# Design review: a nanobody against a HicB family antitoxin

The starting design is a 113-residue nanobody (VHH) modelled against a type II toxin-antitoxin system HicB family antitoxin from Erythrobacteraceae.

Target sequence: MPQQFYPAILYPSDQDGLFGVVVPGINVNVSASSEEAALQMAAAVLQDVIDDLASDDAGIPQPLKRADIEPNGGTIVLLPATMPGQSKRINITMDEDLIRRIDTVASNRSAFLASAARAQLAARG

Starting design: QVQLQESGGGLVQPGGSLRLSCAASGTNIGLVQMGWYRQAPGKERELVASIVRSSATEYAESVEGRFTISRDNVKNTLYLQMNSLKPEDTAMYYCRDFLHKSWGQGTQVTVSS

The two are predicted to dock like this:
Amino acid sequence: MPQQFYPAILYPSDQDGLFGVVVPGINVNVSASSEEAALQMAAAVLQDVIDDLASDDAGIPQPLKRADIEPNGGTIVLLPATMPGQSKRINITMDEDLIRRIDTVASNRSAFLASAARAQLAARG
Amino acid sequence: QVQLQESGGGLVQPGGSLRLSCAASGTNIGLVQMGWYRQAPGKERELVASIVRSSATEYAESVEGRFTISRDNVKNTLYLQMNSLKPEDTAMYYCRDFLHKSWGQGTQVTVSS
Repeated sequence: MPQQFYPAILYPSDQDGLFGVVVPGINVNVSASSEEAALQMAAAVLQDVIDDLASDDAGIPQPLKRADIEPNGGTIVLLPATMPGQSKRINITMDEDLIRRIDTVASNRSAFLASAARAQLAARG
Repeated sequence: QVQLQESGGGLVQPGGSLRLSCAASGTNIGLVQMGWYRQAPGKERELVASIVRSSATEYAESVEGRFTISRDNVKNTLYLQMNSLKPEDTAMYYCRDFLHKSWGQGTQVTVSS
């Protein structure tokens, strides 16, 4: 699964001694008692938000370009995120009679083929 | 209009346990960073523990291993389980919603030796 890196802004400690991390363009805004804790918390929340968006079939915002980020006294850092698996459209060539046989027993040709591929992969270990 | 109501404080002997509750309305504690702070007489308010979304948590070093922050998203209630209490844990404990910067009224915990 590919990783993407989202720029985040790590702020110096505030009046309460907390370090803030914000990921612009996505709903991540956390505070913690140290820079390391804030970055760890932000990365966990970023991953959770991305997973929620993917499960809702919502668009996942792309990382902003550094030139589009206003640091506002913070330091730009990169947070890794693992992108959820996605279906990709592919084109294949297959014997016409085999296609017909698949269509006779399956209501969804793509689902049938994906299931068959999974079964074949599992058999090979 | 975020409202936070703490309960569960009291007087306890060293080594004892208490569970604090914070009932929240006007905010969804499952989606925002929530935390517990404490303030002892003559001292500044300090972060005790916080939690956000996927159980991302932080604890003050002085309470780690003894206190556990948790929540019940159905009841919209934040908890702090406090075990192995020490006299230095004596303080007013406050619930906080980090997004709205809201505080509860506080609940007193007194650990007498």

Numbering runs sequentially along each chain, without an antibody scheme. All structures and binding effects here are computed and would need confirming by experiment.

CDR2 supplies much of the interface. Binder V52 rests on the target's helical M41 and V45, while binder R53 lies against target D48 and V49 and forms salt bridges with D48 and D52. Binder E58 meets target A32 and hydrogen-bonds to S33. From CDR1, Q33 hydrogen-bonds to the backbone of target strand residue S31. From CDR3, F98 covers target L18 and S31, and R96 pairs with target D16.

Each mutant is compared with the parent sequence, meaning the best design so far.

## 1. S55R+A56G

Binder S55 has no stable target contact, and A56 only grazes target M41 and A44. Taken as a pair, the mutations appear to favor binding in the prediction, and the mutant becomes the parent sequence.

R55 lies against target A44 and D48 and forms salt bridges with D48 and D51. The backbones of binder S54 and R55 hydrogen-bond to D48, which loses its salt bridge to binder R53. Arginine plausibly suits this acidic patch, though its effect cannot be separated from the glycine's.

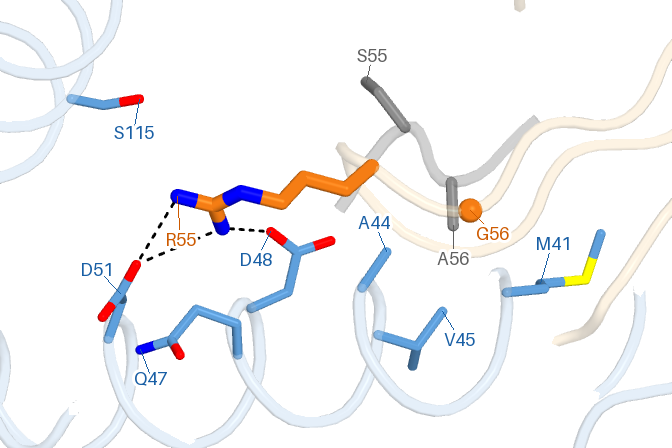
S55R+A56G near target A44, D48 and D51, with the old binder laid onto the new pose; old side chains are gray, new ones orange and target residues blue. Each close-up shows one of several predicted models, with close polar atoms joined by dashes; the text follows the consensus of the predictions, so the two can differ.

## 2. R96Y

Binder R96 forms a salt bridge with target loop residue D16. R96Y is expected to leave affinity for the target about intact, and the parent sequence stays.

Y96 finds no steady partner, while binder D72 and N73 gain contacts with target T104. Either the salt bridge contributes little or these new contacts compensate for it.

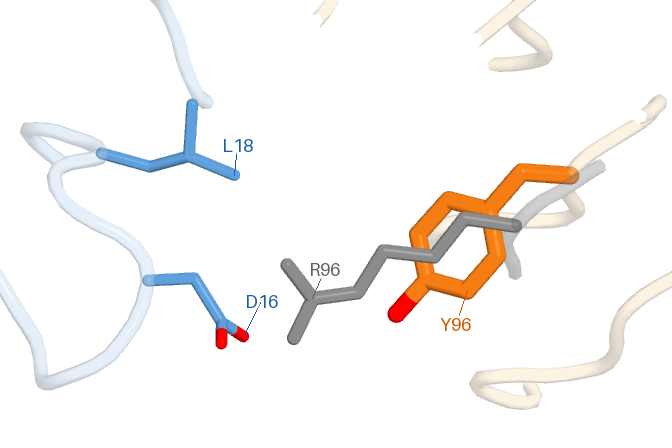
R96Y beside target D16 and L18.

## 3. S54K

Binder S54 hydrogen-bonds to target D48 through its backbone. Our model estimates that S54K boosts binding, so it is carried forward.

K54 keeps that bond, and binder R55 now also leans on target Q47. The lysine forms no salt bridge, so its own contacts do not explain the gain. Extra positive charge near the acidic helix may help.

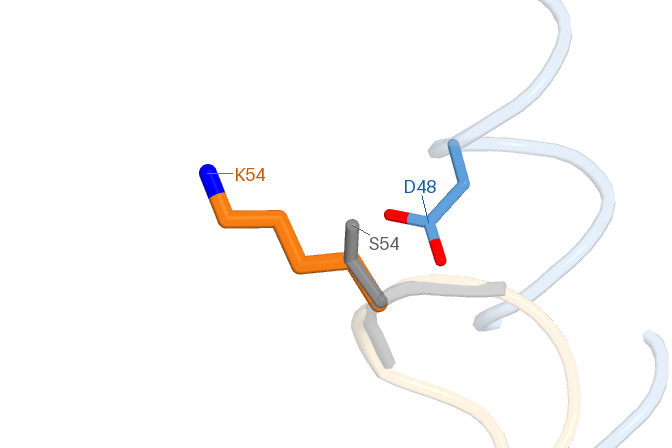
S54K beside target D48.

## 4. E58M

Binder E58 sits against target A32 and S33, hydrogen-bonding to both the backbone and side chain of S33. Bearing E58M, the binder is predicted to bind far less strongly.

M58 touches target A32 and M41 but makes no hydrogen bonds. Hydrophobic contact seems a poor substitute for a polar attachment to this loop.

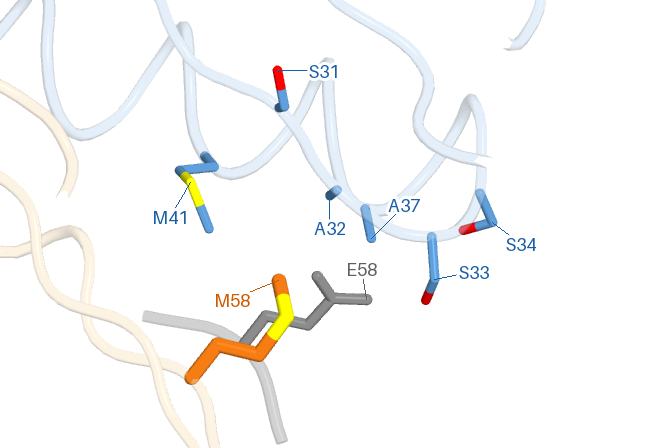
E58M among target A32, S33 and M41.

## 5. E58D

This mutation shortens binder E58, the partner of target A32 and S33, while keeping its charge. Taken on its own, E58D appears to disfavor binding in the model.

D58 retains the hydrogen bonds and the A32 contact but no longer nestles against S33. Glutamate's extra methylene probably lets it bond and fit closely at once.

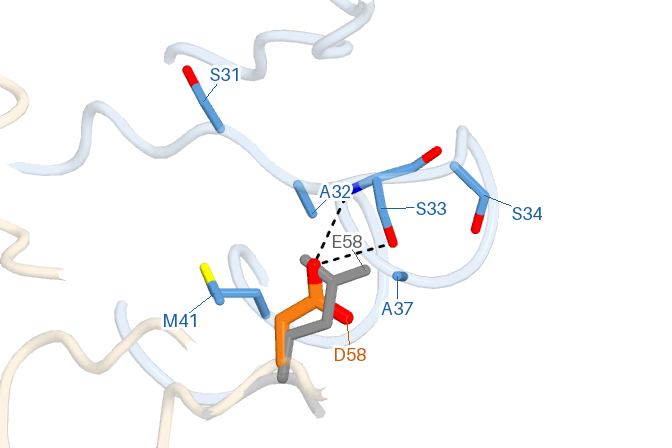
E58D near target S31, A32 and S33.

## 6. R55L+T57V

Binder R55 contacts target A44, Q47 and D48 and pairs with D48 and D51, while binder T57 brushes target M41. R55L+T57V is expected to lower affinity for the target.

L55 still rests on A44 and D48, but without the salt bridges or backbone hydrogen bond. V57 remains peripheral, and binder R53 regains its bridge to D48. Lost charge pairing at position 55 is the likelier cause, although neither mutation is tested alone.

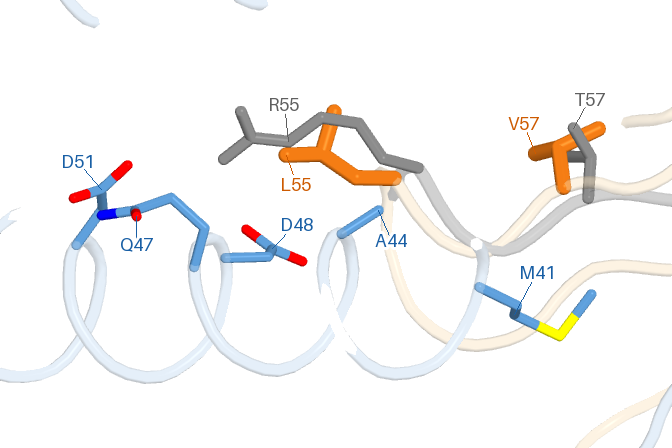
R55L+T57V with target M41, A44, D48 and D51.

## 7. Q33I+R96K

Binder Q33 hydrogen-bonds to the backbone of target S31, and binder R96 pairs with target D16. Our model estimates that Q33I+R96K greatly diminishes binding.

The mutant cannot be placed reliably on the target. Isoleucine's side chain cannot hydrogen-bond, and position 96 tolerates tyrosine, so suspicion falls on Q33I without being confirmed.

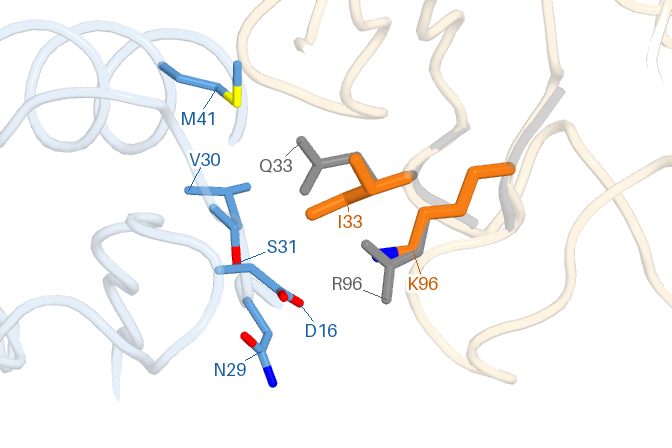
Q33I+R96K laid onto the earlier design's pose, near target D16 and S31.

## 8. T57S

Binder T57 makes only glancing contact with target M41. Bearing T57S, the binder is predicted to bind with essentially unchanged strength, and the parent sequence keeps threonine.

S57 touches M41 just as lightly, and binder R55 loses contact with target Q47. Neither that contact nor the threonine methyl group seems to matter much.

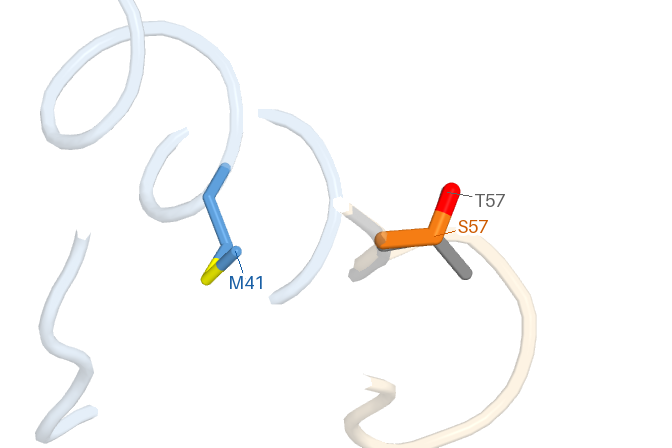
T57S beside target M41.

## 9. V52L

In the parent sequence, binder V52 rests on target M41. Taken on its own, V52L appears to favor binding in the prediction, and it joins the parent sequence.

L52 settles on target V45 instead, while binder R53 gives up its own contact with V45. Leucine's longer reach may fit this hydrophobic part of the helix better.

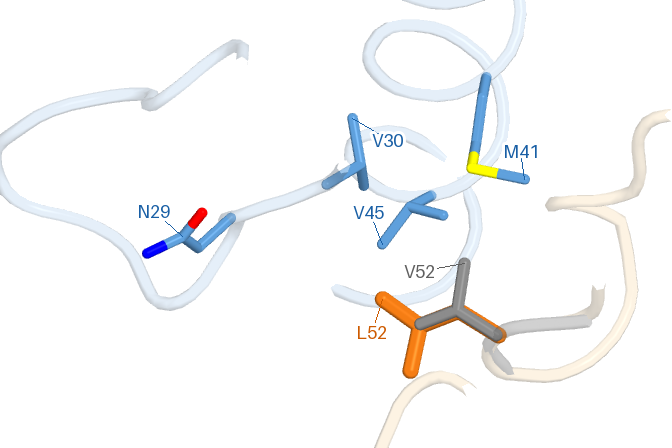
V52L among target V30, M41 and V45.

## 10. G56Y

Binder G56 skims target M41, A44, V45 and D48. G56Y is expected to lower affinity for the target sharply.

Y56 presses on A44, V45 and D48, hydrogen-bonding to D48 and the A44 backbone. Contacts also appear with target D16, V30 and S31. However, binder L52 leaves target V45, and binder R53 no longer lies against target D48 and V49. The ring seems to push CDR2 out of a better arrangement.

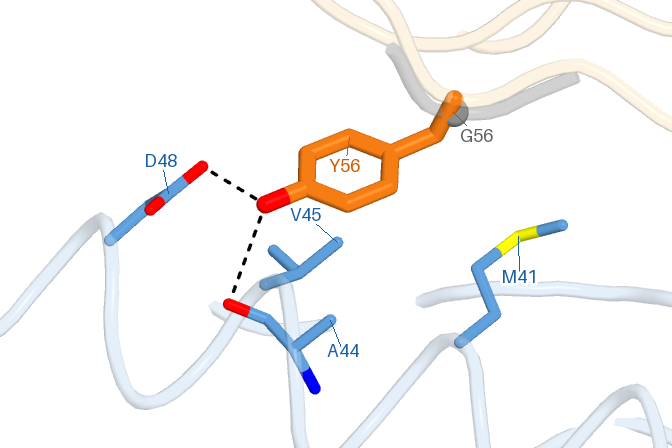
G56Y near target A44, V45 and D48, with the old binder laid onto the new pose.

## 11. R53G

Binder R53 lies along target D48 and V49 and forms a salt bridge with target D52. Our model estimates that R53G diminishes binding.

G53 scarcely reaches D48, and packing also loosens at target Q47 and S33. Losing arginine's charge and long side chain probably accounts for the decline, perhaps along with added loop flexibility.

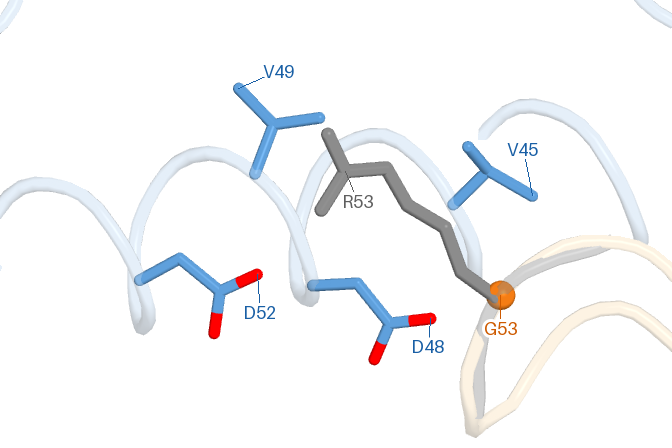
R53G beside target D48, V49 and D52.

## 12. L52M+R53P

Binder L52 contacts target V45, and binder R53 engages target D48, V49 and D52. Bearing L52M+R53P, the binder is predicted to bind far less strongly.

No dependable bound arrangement emerges. Proline removes the charge and restricts the backbone, which could distort CDR2, but methionine may share responsibility.

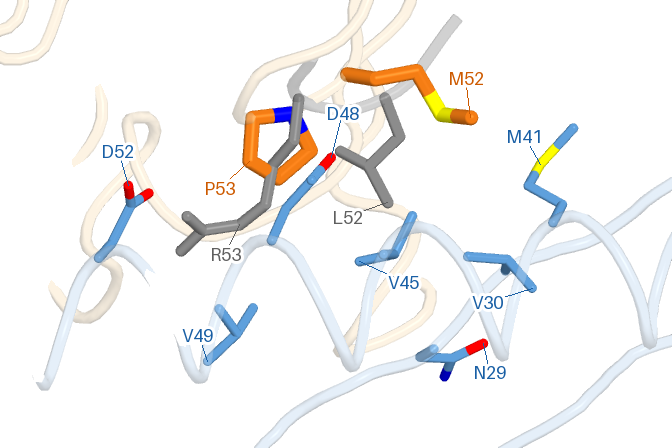
L52M+R53P with target V45, D48, V49 and D52.

## 13. Q33Y

Binder Q33 makes a hydrogen bond to the target backbone at S31. Taken on its own, Q33Y appears to disfavor binding strongly in the model.

The mutant's placement is too uncertain to assign contacts. As the earlier mutant containing Q33I also suggests, this site may need a slender polar side chain that can reach the strand backbone.

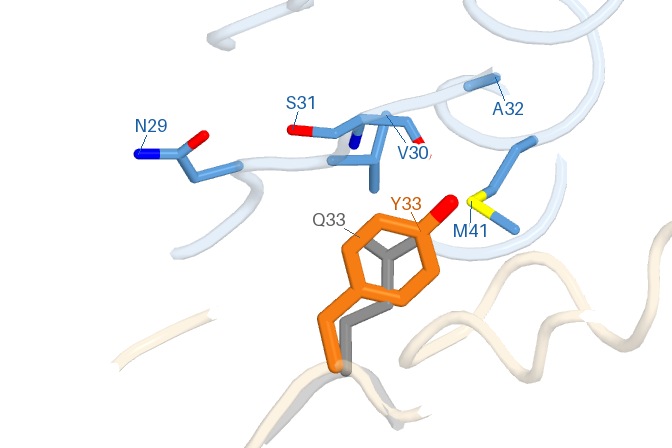
Q33Y laid onto the earlier design's pose, near target V30, S31 and A32.

## 14. R53V+K54R

Binder R53 touches target D48 and V49 and pairs with D52, while the backbone of binder K54 bonds to D48. R53V+K54R is expected to lower affinity severely.

The model yields no trustworthy complex. K54R preserves charge, so losing R53 is a plausible cause. The drop exceeds that of R53G, however, suggesting a further cost from valine's branching or from R54.

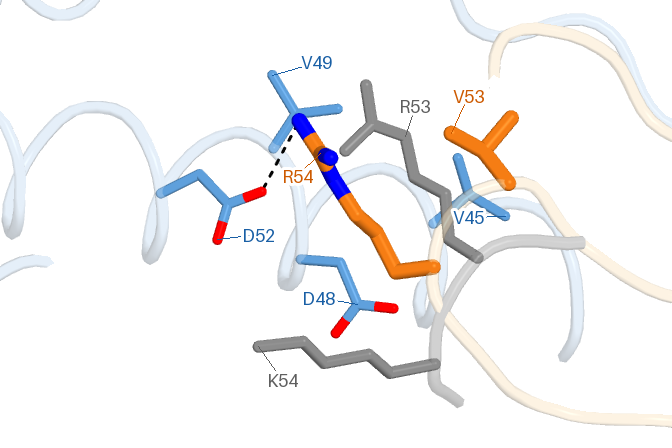
R53V+K54R beside target D48, V49 and D52.

## 15. G56W

Binder G56 lies in light contact with target M41, A44, V45 and D48. Our model estimates that G56W greatly diminishes binding.

W56 rests on A44 and V45 and hydrogen-bonds to D48. Binder L52 moves from target V45 to V30, and D48 loses both its packing with binder R53 and its bond to binder K54. As with tyrosine, bulk here apparently displaces more useful contacts.

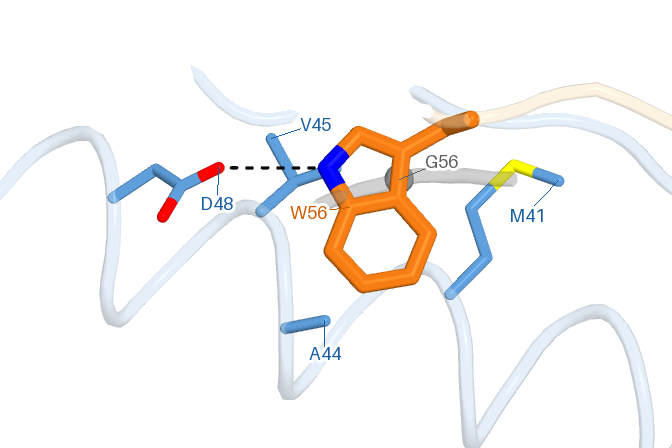
G56W among target M41, A44, V45 and D48.

## 16. S50R+E58D

Binder S50 grazes target M41, while binder E58 contacts target A32, S33 and A37 and hydrogen-bonds to S33. Bearing S50R+E58D, the binder is predicted to bind far less strongly.

Its position on the target is unresolved. E58D alone costs less in an earlier parent sequence, so arginine may add a penalty by crowding the space near M41.

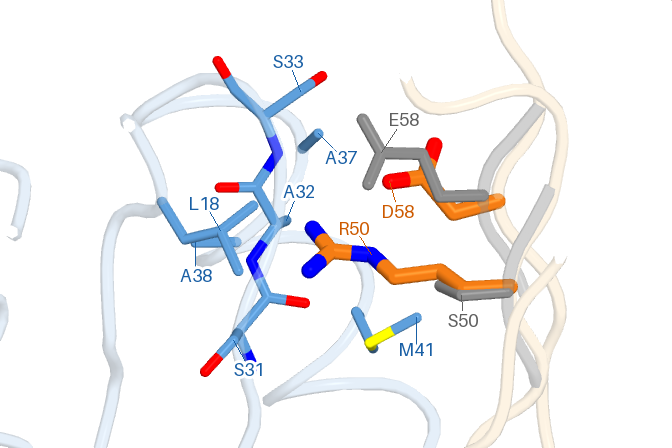
S50R+E58D laid onto the earlier design's pose, near target A32, S33, A37 and M41.

## 17. E58Q

Binder E58, bonded to target S33 and touching A32 and A37, becomes a neutral amide of similar size. Taken on its own, E58Q appears to disfavor binding in the prediction.

Q58 keeps the A32 contact but hydrogen-bonds to the backbone of target S31 in place of S33. Binder R55 also slips off target Q47. Together with E58M and E58D, this suggests that both the carboxylate and its reach matter.

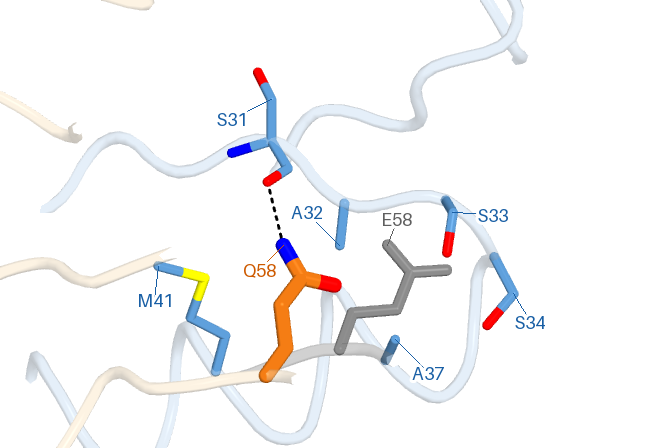
E58Q beside target S31, A32, S33 and A37.

## 18. G56W+R96W

Binder G56 lightly touches target M41, A44, V45 and D48, and binder R96 pairs with target D16. G56W+R96W is expected to lower affinity sharply.

There is no reliable pose to inspect. G56W alone carries a large predicted penalty and could explain this result, leaving the effect of R96W unknown.

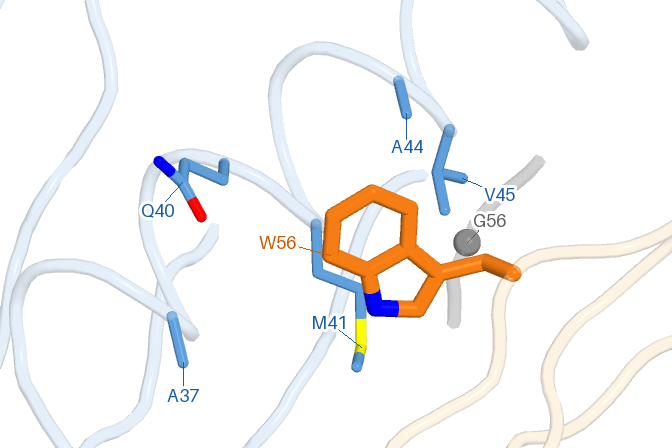
The G56W mutation of this pair, near target M41, A44 and V45.

## 19. R53D+R55Y

Binder R53 forms a salt bridge with target D52, and binder R55 does so with target D48 and D51. Our model estimates that R53D+R55Y greatly diminishes binding.

The mutant finds no convincing position on the target. Removing both arginines and placing an aspartate near the acidic patch likely turns attraction into repulsion, though the individual effects are not separated.

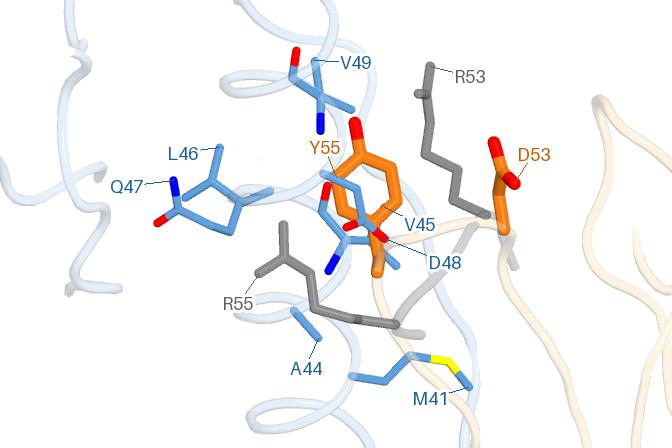
R53D+R55Y laid onto the earlier design's pose, near target Q47, D48 and V49.

## The resulting design and what this target wants

The best design is mutant 9, which carries V52L+S54K+S55R+A56G. It is predicted to bind far better than the starting design, and its interface is modelled with confidence.

Final design: QVQLQESGGGLVQPGGSLRLSCAASGTNIGLVQMGWYRQAPGKERELVASILRKRGTEYAESVEGRFTISRDNVKNTLYLQMNSLKPEDTAMYYCRDFLHKSWGQGTQVTVSS

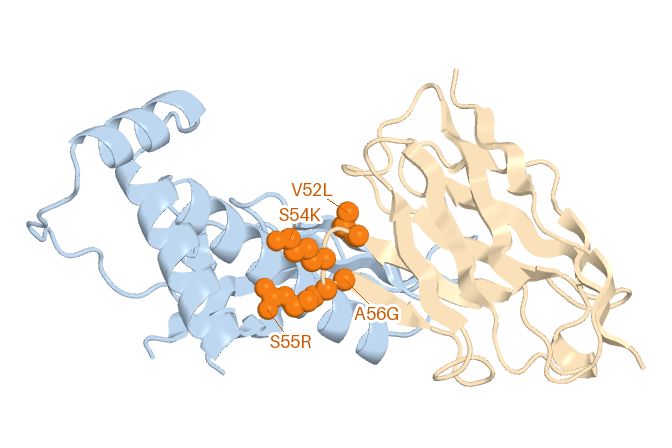
The whole final complex, with the target pale blue, the binder pale orange and side chains that differ from the start shown as orange spheres.

The predictions favor a positively charged CDR2 facing target D48, D51 and D52. Arginines at binder positions 53 and 55 supply the salt bridges, and lysine at 54 adds charge while its backbone bonds to D48. Beside them, leucine is preferred over valine at binder position 52, where it meets target V45. Binder position 56 is best kept small, as glycine is here.

Along the target's strand and loop, the predictions favor specific polar partners: glutamine at binder position 33 for the backbone of target S31, and glutamate at binder position 58 for target S33. Binder F98 covers target L18 and S31, but no alternative is tested. Binder T57S and R96Y are roughly neutral, suggesting some freedom at those sites.

The changes to avoid in the binder are aromatic residues at 33 or 56, replacement of E58 even by aspartate or glutamine, and loss of the CDR2 arginines. Arginine at 50 is also suspect, though it is seen only in combination. New contacts deserve caution when they displace the hold of binder residues 52 to 54 on the target helix.